Mutating a nanobody against a MarR family regulator

The nanobody covers a patch of helices and connecting loops on its target, a MarR family DNA-binding transcriptional regulator from Lentzea. The surface mixes aliphatic side chains and a tyrosine with charged residues and exposed backbone.

Target sequence: MAEVFEDAESVMAHLRALRQELLTTSIEPSGDQARSGLTAPQVGLIRSLVVEGSATVTELARRLSLSHSTTSGIVDRLQARGLVTREPDPHDRRYTRIEVTAPVQGYTREISEGPYGRLTRALDAASAAERKAVLEGLETLRALLSR

Starting nanobody: QVQLQESGGGLVQAGGSLRLSCAASGNTSRLFAMGWYRQAPGKERELVASIIFGILTDYADSVKGRFTISRDNAKNTVYLQMNSLKPEDTAVYYCAAAKLLGSDKDTNDEGFYKYWGQGTQVTVSS

This is the structural model for those sequences.
Amino acid sequence: MAEVFEDAESVMAHLRALRQELLTTSIEPSGDQARSGLTAPQVGLIRSLVVEGSATVTELARRLSLSHSTTSGIVDRLQARGLVTREPDPHDRRYTRIEVTAPVQGYTREISEGPYGRLTRALDAASAAERKAVLEGLETLRALLSR
Amino acid sequence: QVQLQESGGGLVQAGGSLRLSCAASGNTSRLFAMGWYRQAPGKERELVASIIFGILTDYADSVKGRFTISRDNAKNTVYLQMNSLKPEDTAVYYCAAAKLLGSDKDTNDEGFYKYWGQGTQVTVSS
């Protein structure tokens, strides 16, 4: 009984890690200047915002396994091109969150219709009690995993 | 299951103009990048123009100022207006498209694009 639960925990953690690896580009600096197109790191940063949501530069750097300075530079270039914005965090205005702009949002429907979109819609439709139960269950499971 | 269909190719005299169209059909939800490649006989296929998120355009140096890419998002159709055509523009022109997931390459890399049309011939006579 206990070994089955450990195996299930391990499988879930691996699936989440694999999901992040498949959806997050391993990024190396390309060329010294971006052309009019987008570099792989720039696409990867946009993808992270679309799939994993808005984030601070520090959070993006962690998601993308890049230095803070490299990540900030990518954000600057994407902002200059109208693809992301810096917005004050609604819960703490000292922090800035990076969000995609309307042009990007218009092209994200395929991602929102995939497995994660279904989860998001299910939770949006759930009662507060149902959302709490799901989150508490997952928190407990993650706590067991981190031992 | 995205299908791309090019049209508008043909024979034209040097100095003339053509407008290529590429209509996307099938599961076309949010093709964020679309573009045109060309392949002349005996040469490698090369990027001609791309448009990303409907607002970022890029062009090969050999066509800058003569060609203009544009996109009608409502119809999932991309256009290539080709002006001041030269014999060296003679090639098969291919439409290409990509969705945001599934590629970790630069958008200028041919391998970034997963969906391709069958091509349309453009011939510029001297």

All structures and effects on binding described here are computed predictions, presumably reasonable guesses, and none is measured. Residues are numbered sequentially along each chain, not by an antibody scheme. Each mutant is made from and compared with the template, the best design so far, beginning with the starting nanobody.

1. What do G54L and D106Q do? The mutant is predicted to bind more weakly. In the template, Gly54 in CDR2 grazes target Tyr107, while Asp106 in CDR3 rests on target Thr39 and hydrogen-bonds to the Ala40 backbone. The mutant cannot be placed reliably, so crowding by the larger side chains is only a possibility.

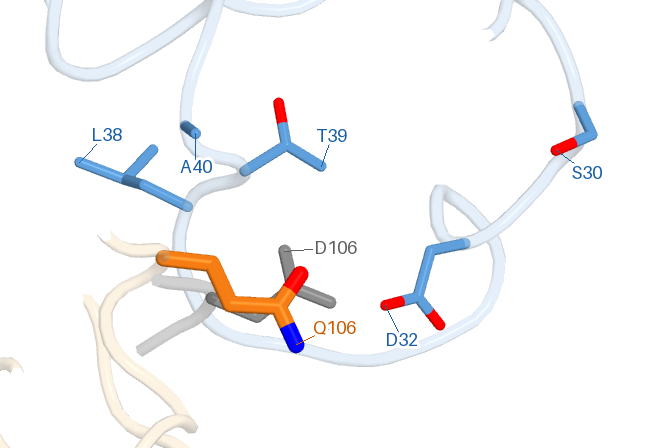
D106Q near target Leu38, Thr39 and Ala40, with the old side chain gray, the new one orange and target residues blue. Throughout, dashed lines are the polar contacts of just the one model drawn; a bond that most other predictions lack is treated as absent in the text.

2. How do I55L and Y59Q fare? Predicted binding is about the same, and the template stays. Ile55 in CDR2 touches target Leu83 and Pro103, whereas leucine keeps only Pro103 as the binder shifts. Position 59 has no lasting contact before or after. Binder Arg30 and Lys99 lose their packing against target Tyr107 and Glu110, apparently at little cost.

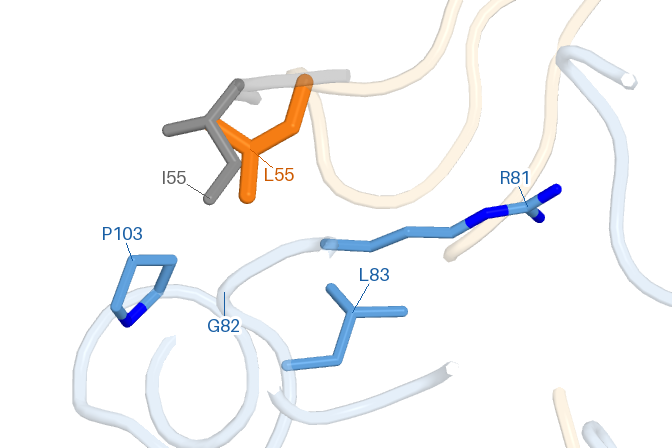
I55L beside target Leu83 and Pro103.

3. What follows from T57S and D58I? This CDR2 mutant is predicted to bind about as tightly as the template and is not kept. Position 57 loses its backbone hydrogen bond to target Ser36, while Ile58 extends the aspartate's packing from target Ser36 to Gly37. Elsewhere, binder Phe53 leaves target Leu38. Gains and losses may cancel.

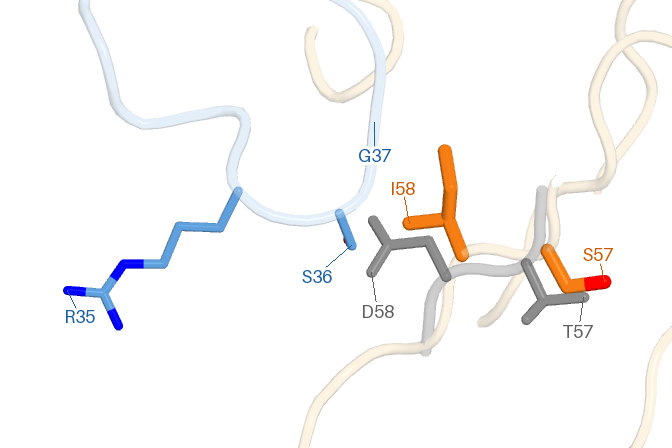
T57S and D58I along target Arg35, Ser36 and Gly37.

4. What about F53W and L56R? Together they are predicted to make the nanobody bind more weakly. Phe53 in CDR2 sits among target Leu38, Ile46, Leu83, Val104 and Tyr107, and binder Leu56 lies against target Leu38 and Arg81. No dependable pose emerges, but tryptophan may overfill this hydrophobic pocket, and arginine may be repelled by Arg81.

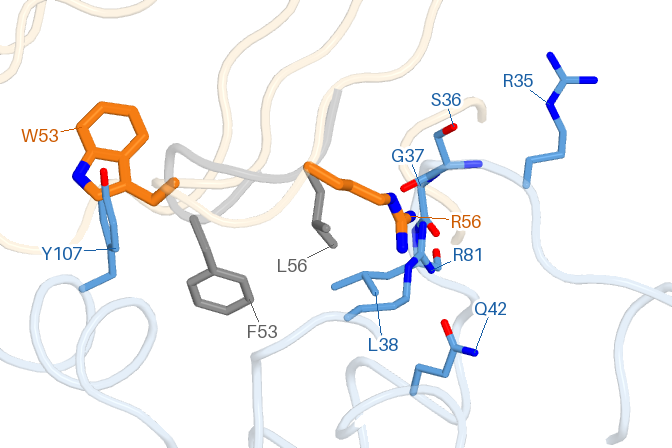
F53W and L56R laid onto the template's pose, near target Leu38, Arg81 and Tyr107.

5. What happens when I55L joins D106Q? The nanobody is predicted to bind more weakly. Its placement is uncertain, leaving the old contacts with target Leu83, Pro103, Thr39 and Ala40 in doubt. Since I55L is tolerated in mutant 2, suspicion falls on glutamine, which may be too long to reproduce the aspartate's hydrogen bond.

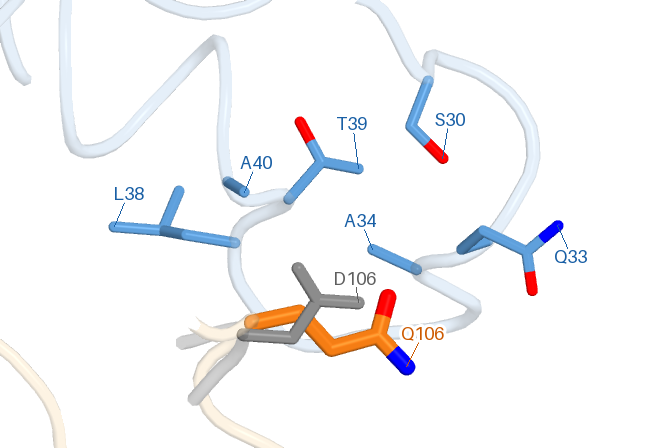
D106Q with target Ala34, Leu38, Thr39 and Ala40.

6. How does binding respond to F32W and L56Y? The prediction is that this mutant binds more weakly. Phe32 in CDR1 originally leans on target Tyr107, and binder Leu56 on target Leu38 and Arg81. Both replacements are bulkier and may not fit, though no trustworthy pose shows a clash.

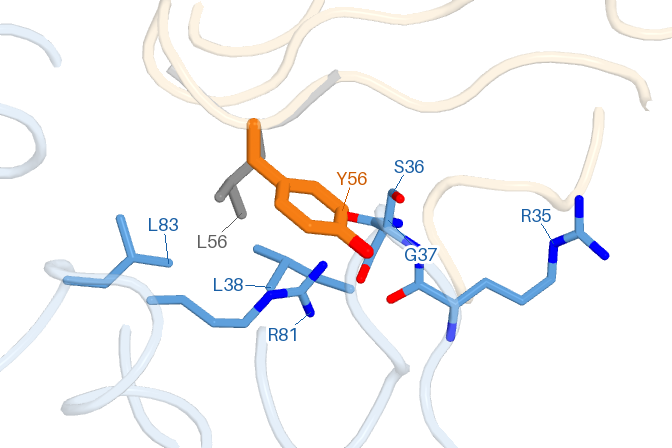
L56Y laid onto the template's pose, near target Leu38, Arg81 and Leu83.

7. What comes of F53R and D106L? The mutant is predicted to bind far more weakly, and it has no reliable pose. Arginine would bring a charge into the hydrophobic pocket that binder Phe53 fills, and a leucine side chain cannot hydrogen-bond to the backbone of target Ala40. Either could account for the loss.

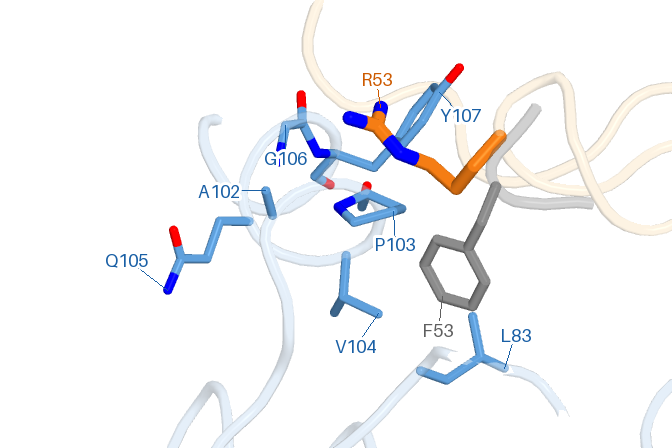
F53R laid onto the template's pose, among target Leu83, Val104 and Tyr107.

8. What is the effect of R30E and I55A? Predicted binding hardly changes, so neither is kept. Arg30 in CDR1 lies against target Tyr107 and Arg109, while glutamate only skims Thr108 and Ile111. The binder shifts, and position 55 trades target Leu83 and Pro103 for Ile27. Neither original side chain seems essential.

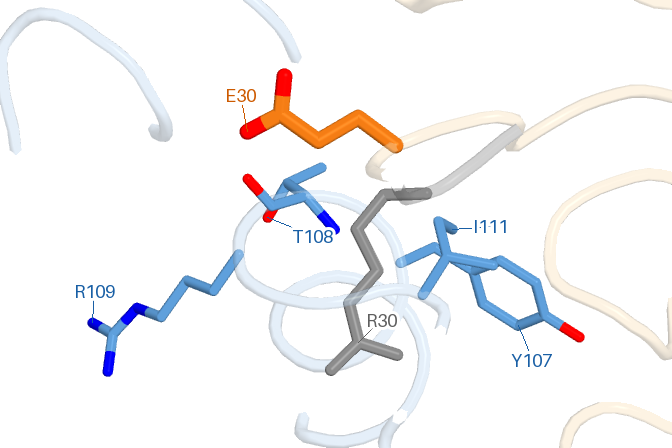
R30E near target Tyr107, Thr108, Arg109 and Ile111, with the template laid onto the new pose.

9. How do D106L and T107Y turn out? With these, the nanobody is predicted to bind far more weakly. Thr107 in CDR3 nestles against target Leu38 and hydrogen-bonds to its backbone through both main chain and hydroxyl. The mutant's pose is unresolved, but leucine and tyrosine probably cannot replace the short polar side chains that grip this target loop.

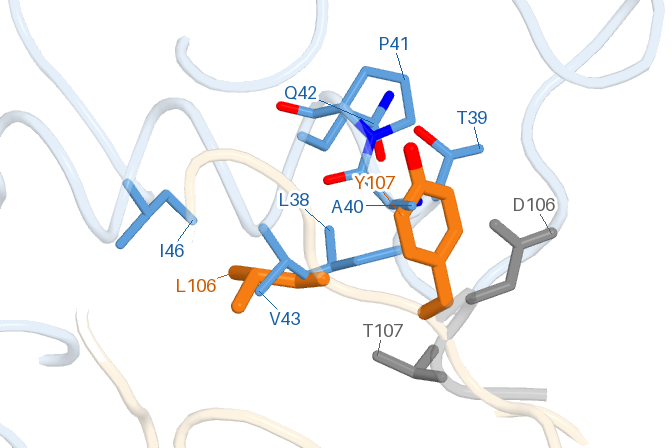
D106L and T107Y laid onto the template's pose, by target Leu38, Thr39, Ala40 and Val43.

10. What do K99R and L101D change? The mutant is predicted to bind about equally well, and the template stands. In CDR3, Lys99 forms a salt bridge with target Glu110, and Leu101 contacts target Arg47 and Ile111. The replacements merely brush Glu110 and Arg47, respectively. The contacts do not explain why this costs so little.

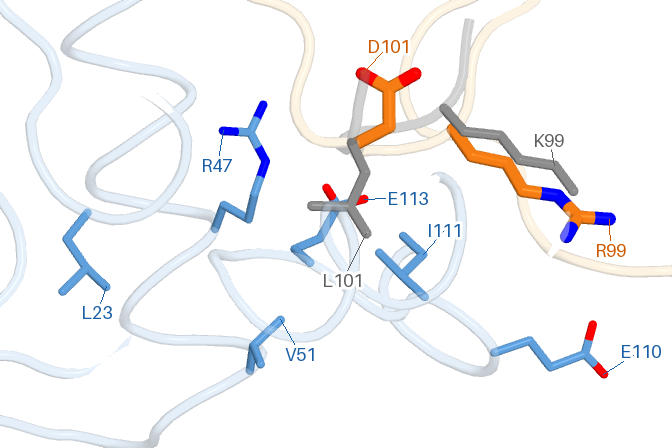
K99R and L101D near target Arg47, Glu110 and Ile111.

11. Where do I52D and D58M lead? They give a nanobody predicted to bind far more weakly. Binder Ile52 and Asp58 originally cover target Gly37 and Ser36, and the new contacts are uncertain. Since position 58 accepts isoleucine in mutant 3, burying a carboxylate at 52 is the likelier cause.

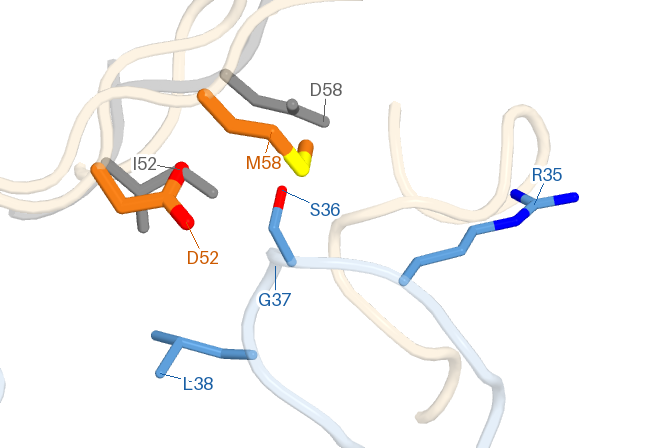
I52D and D58M beside target Ser36, Gly37 and Leu38.

12. What happens with R30G and D106S? The mutant is predicted to bind more tightly and becomes the template. Gly30 gives up most of the arginine's packing. Ser106 stays against target Thr39 but hydrogen-bonds to the backbone of Leu38 instead of Ala40, and binder Asp104 gains salt bridges with target Arg19 and Arg47. The smaller serine may let CDR3 settle better, though neither mutation is tested alone.

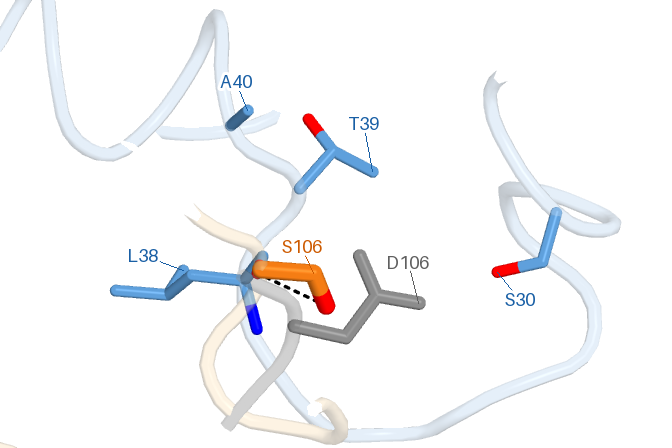
D106S next to target Leu38, Thr39 and Ala40.

13. How do F32V and K105S compare? This pair is predicted to make the nanobody bind more tightly, and both carry forward. Where Phe32 presses on target Tyr107, valine only grazes Tyr107 and Thr108. Binder position 105 has faint contact with target Ala40 and Val43 either way, and framework Asn73 loses its hydrogen bond to target Tyr107. These contacts leave the gain unexplained.

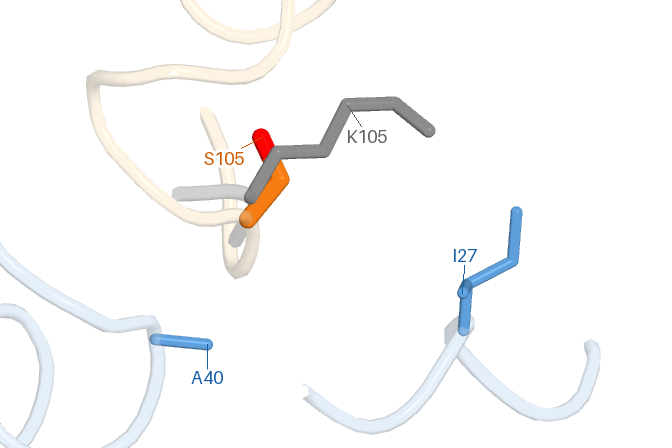
K105S with target Ile27 and Ala40.

14. What results from S29R and L100I? The nanobody is predicted to bind far more weakly. In CDR1, Arg29 replaces the serine's hydrogen bond to target Glu110 with packing. In CDR3, Ile100 keeps the leucine's contacts with target Arg47 but exchanges Val50 and Ile111 for Val43. Branching nearer the backbone may spoil the hydrophobic fit, although Arg29 could share the blame.

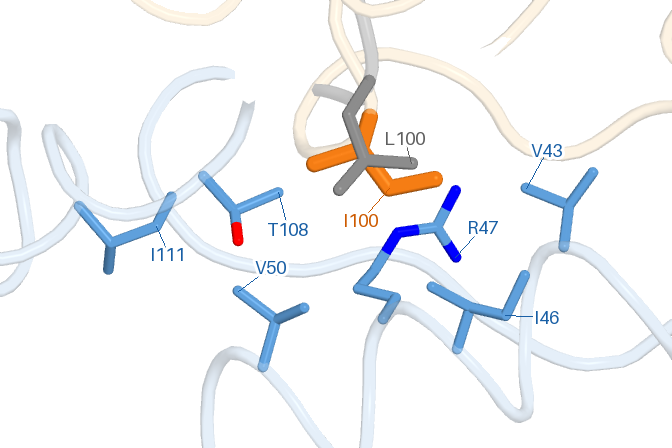
L100I among target Val43, Arg47, Val50 and Ile111.

15. What about G54A and T107R? The mutant is predicted to bind far more weakly, with no convincing pose. Arginine is unlikely to mimic the threonine hydroxyl's bond to the backbone of target Leu38. Even alanine at binder position 54, beside target Tyr107, might strain a CDR2 turn that suits glycine.

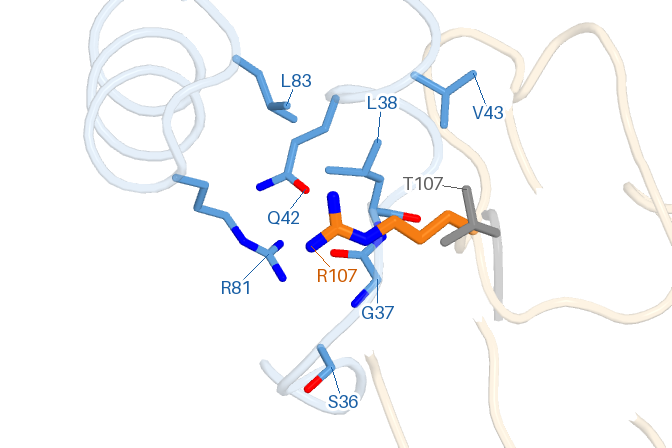
T107R laid onto the template's pose, near target Leu38, Gln42 and Arg81.

16. How do L101F and D104W fare? The resulting nanobody is predicted to bind more weakly. Phe101 retains the leucine's contacts with target Arg47 and Ile111 and adds Val51 and Tyr116. Binder Trp104 lies against target Arg47 but forfeits the salt bridges to it and Arg19. The extra packing probably does not repay the lost charge pairing.

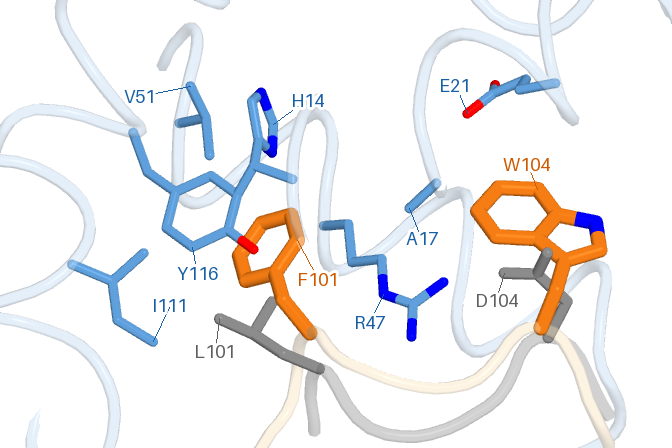
L101F and D104W near target Arg47, Val51, Ile111 and Tyr116.

17. What do S103Y and S106F do? They are predicted to make the nanobody bind far more weakly. Position 103 loses its backbone hydrogen bond to target Arg47 and meets Thr24 instead. Binder Phe106 packs against target Leu38 and bonds to it backbone to backbone, leaving Thr39. The rings seem to displace the binder, whose Phe53 and Leu56 come away from target Ile46 and Leu38.

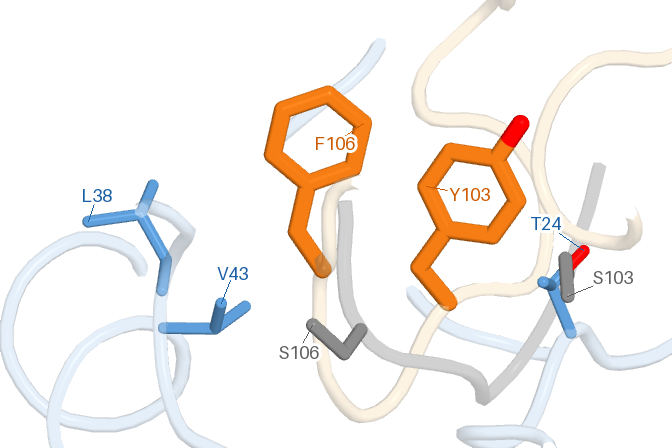
S103Y and S106F near target Thr24, Leu38 and Val43, with the template laid onto the new pose.

18. What comes of D58L and A98G? The mutant is predicted to bind more tightly and becomes the template. Leu58 rests on target Ser36 without the aspartate's hydrogen bond, and binder position 98 has no persistent contact either way. Binder Gly30 gains a backbone hydrogen bond with target Tyr107, and binder Ile52 meets target Leu38, while binder Ser29 loses its bond to target Glu110. Easier burial at 58 or a more flexible CDR3 might be responsible.

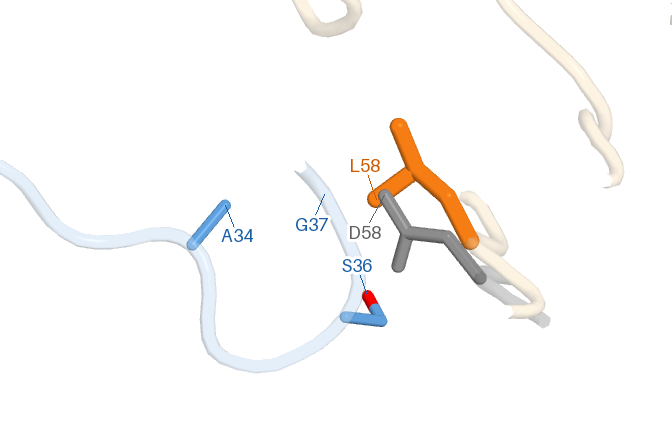
D58L beside target Ala34, Ser36 and Gly37.

Mutant 18 is the best design overall. It carries R30G, F32V, D58L, A98G, K105S and D106S, and is predicted to bind far more tightly than the starting nanobody, with a confidently modelled interface.

Final nanobody: QVQLQESGGGLVQAGGSLRLSCAASGNTSGLVAMGWYRQAPGKERELVASIIFGILTLYADSVKGRFTISRDNAKNTVYLQMNSLKPEDTAVYYCAAGKLLGSDSSTNDEGFYKYWGQGTQVTVSS

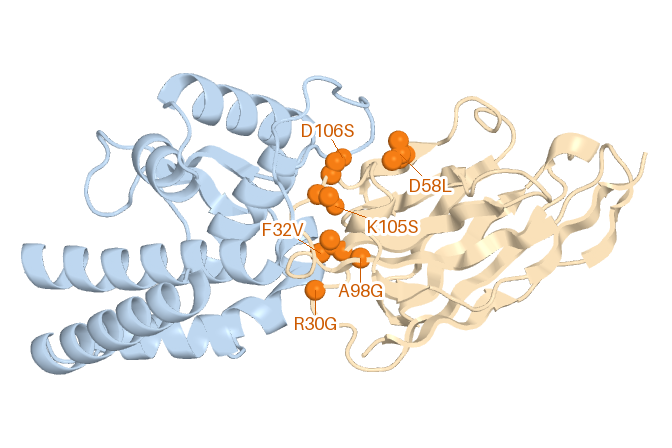
The final complex, with the target pale blue, the binder pale orange and side chains that differ from the start as orange spheres.

What does this target want from a binder? The predictions favor a hydrophobic CDR2, with Phe53 in the pocket lined by target Leu38, Ile46, Leu83, Val104 and Tyr107, supported by binder Ile52 and Leu56 and with glycine kept at 54. In CDR3, they favor the small hydroxyl side chains of Ser106 and Thr107 against the backbone of target Leu38. Binder Leu100 suits the patch at target Ile46, Arg47 and Val50, the backbone at binder positions 100 and 103 holds target Arg47, and binder Asp104 pairs with target Arg19 and Arg47.

Binder positions 30, 55, 58 and 99 appear more forgiving. The predictions argue against charge at 52, 53 or 56, extra bulk at 53, 54, 56, 103, 106 or 107, isoleucine at 100, and losing the acid at 104. Because the mutations come in pairs, each of these single-position preferences remains an inference.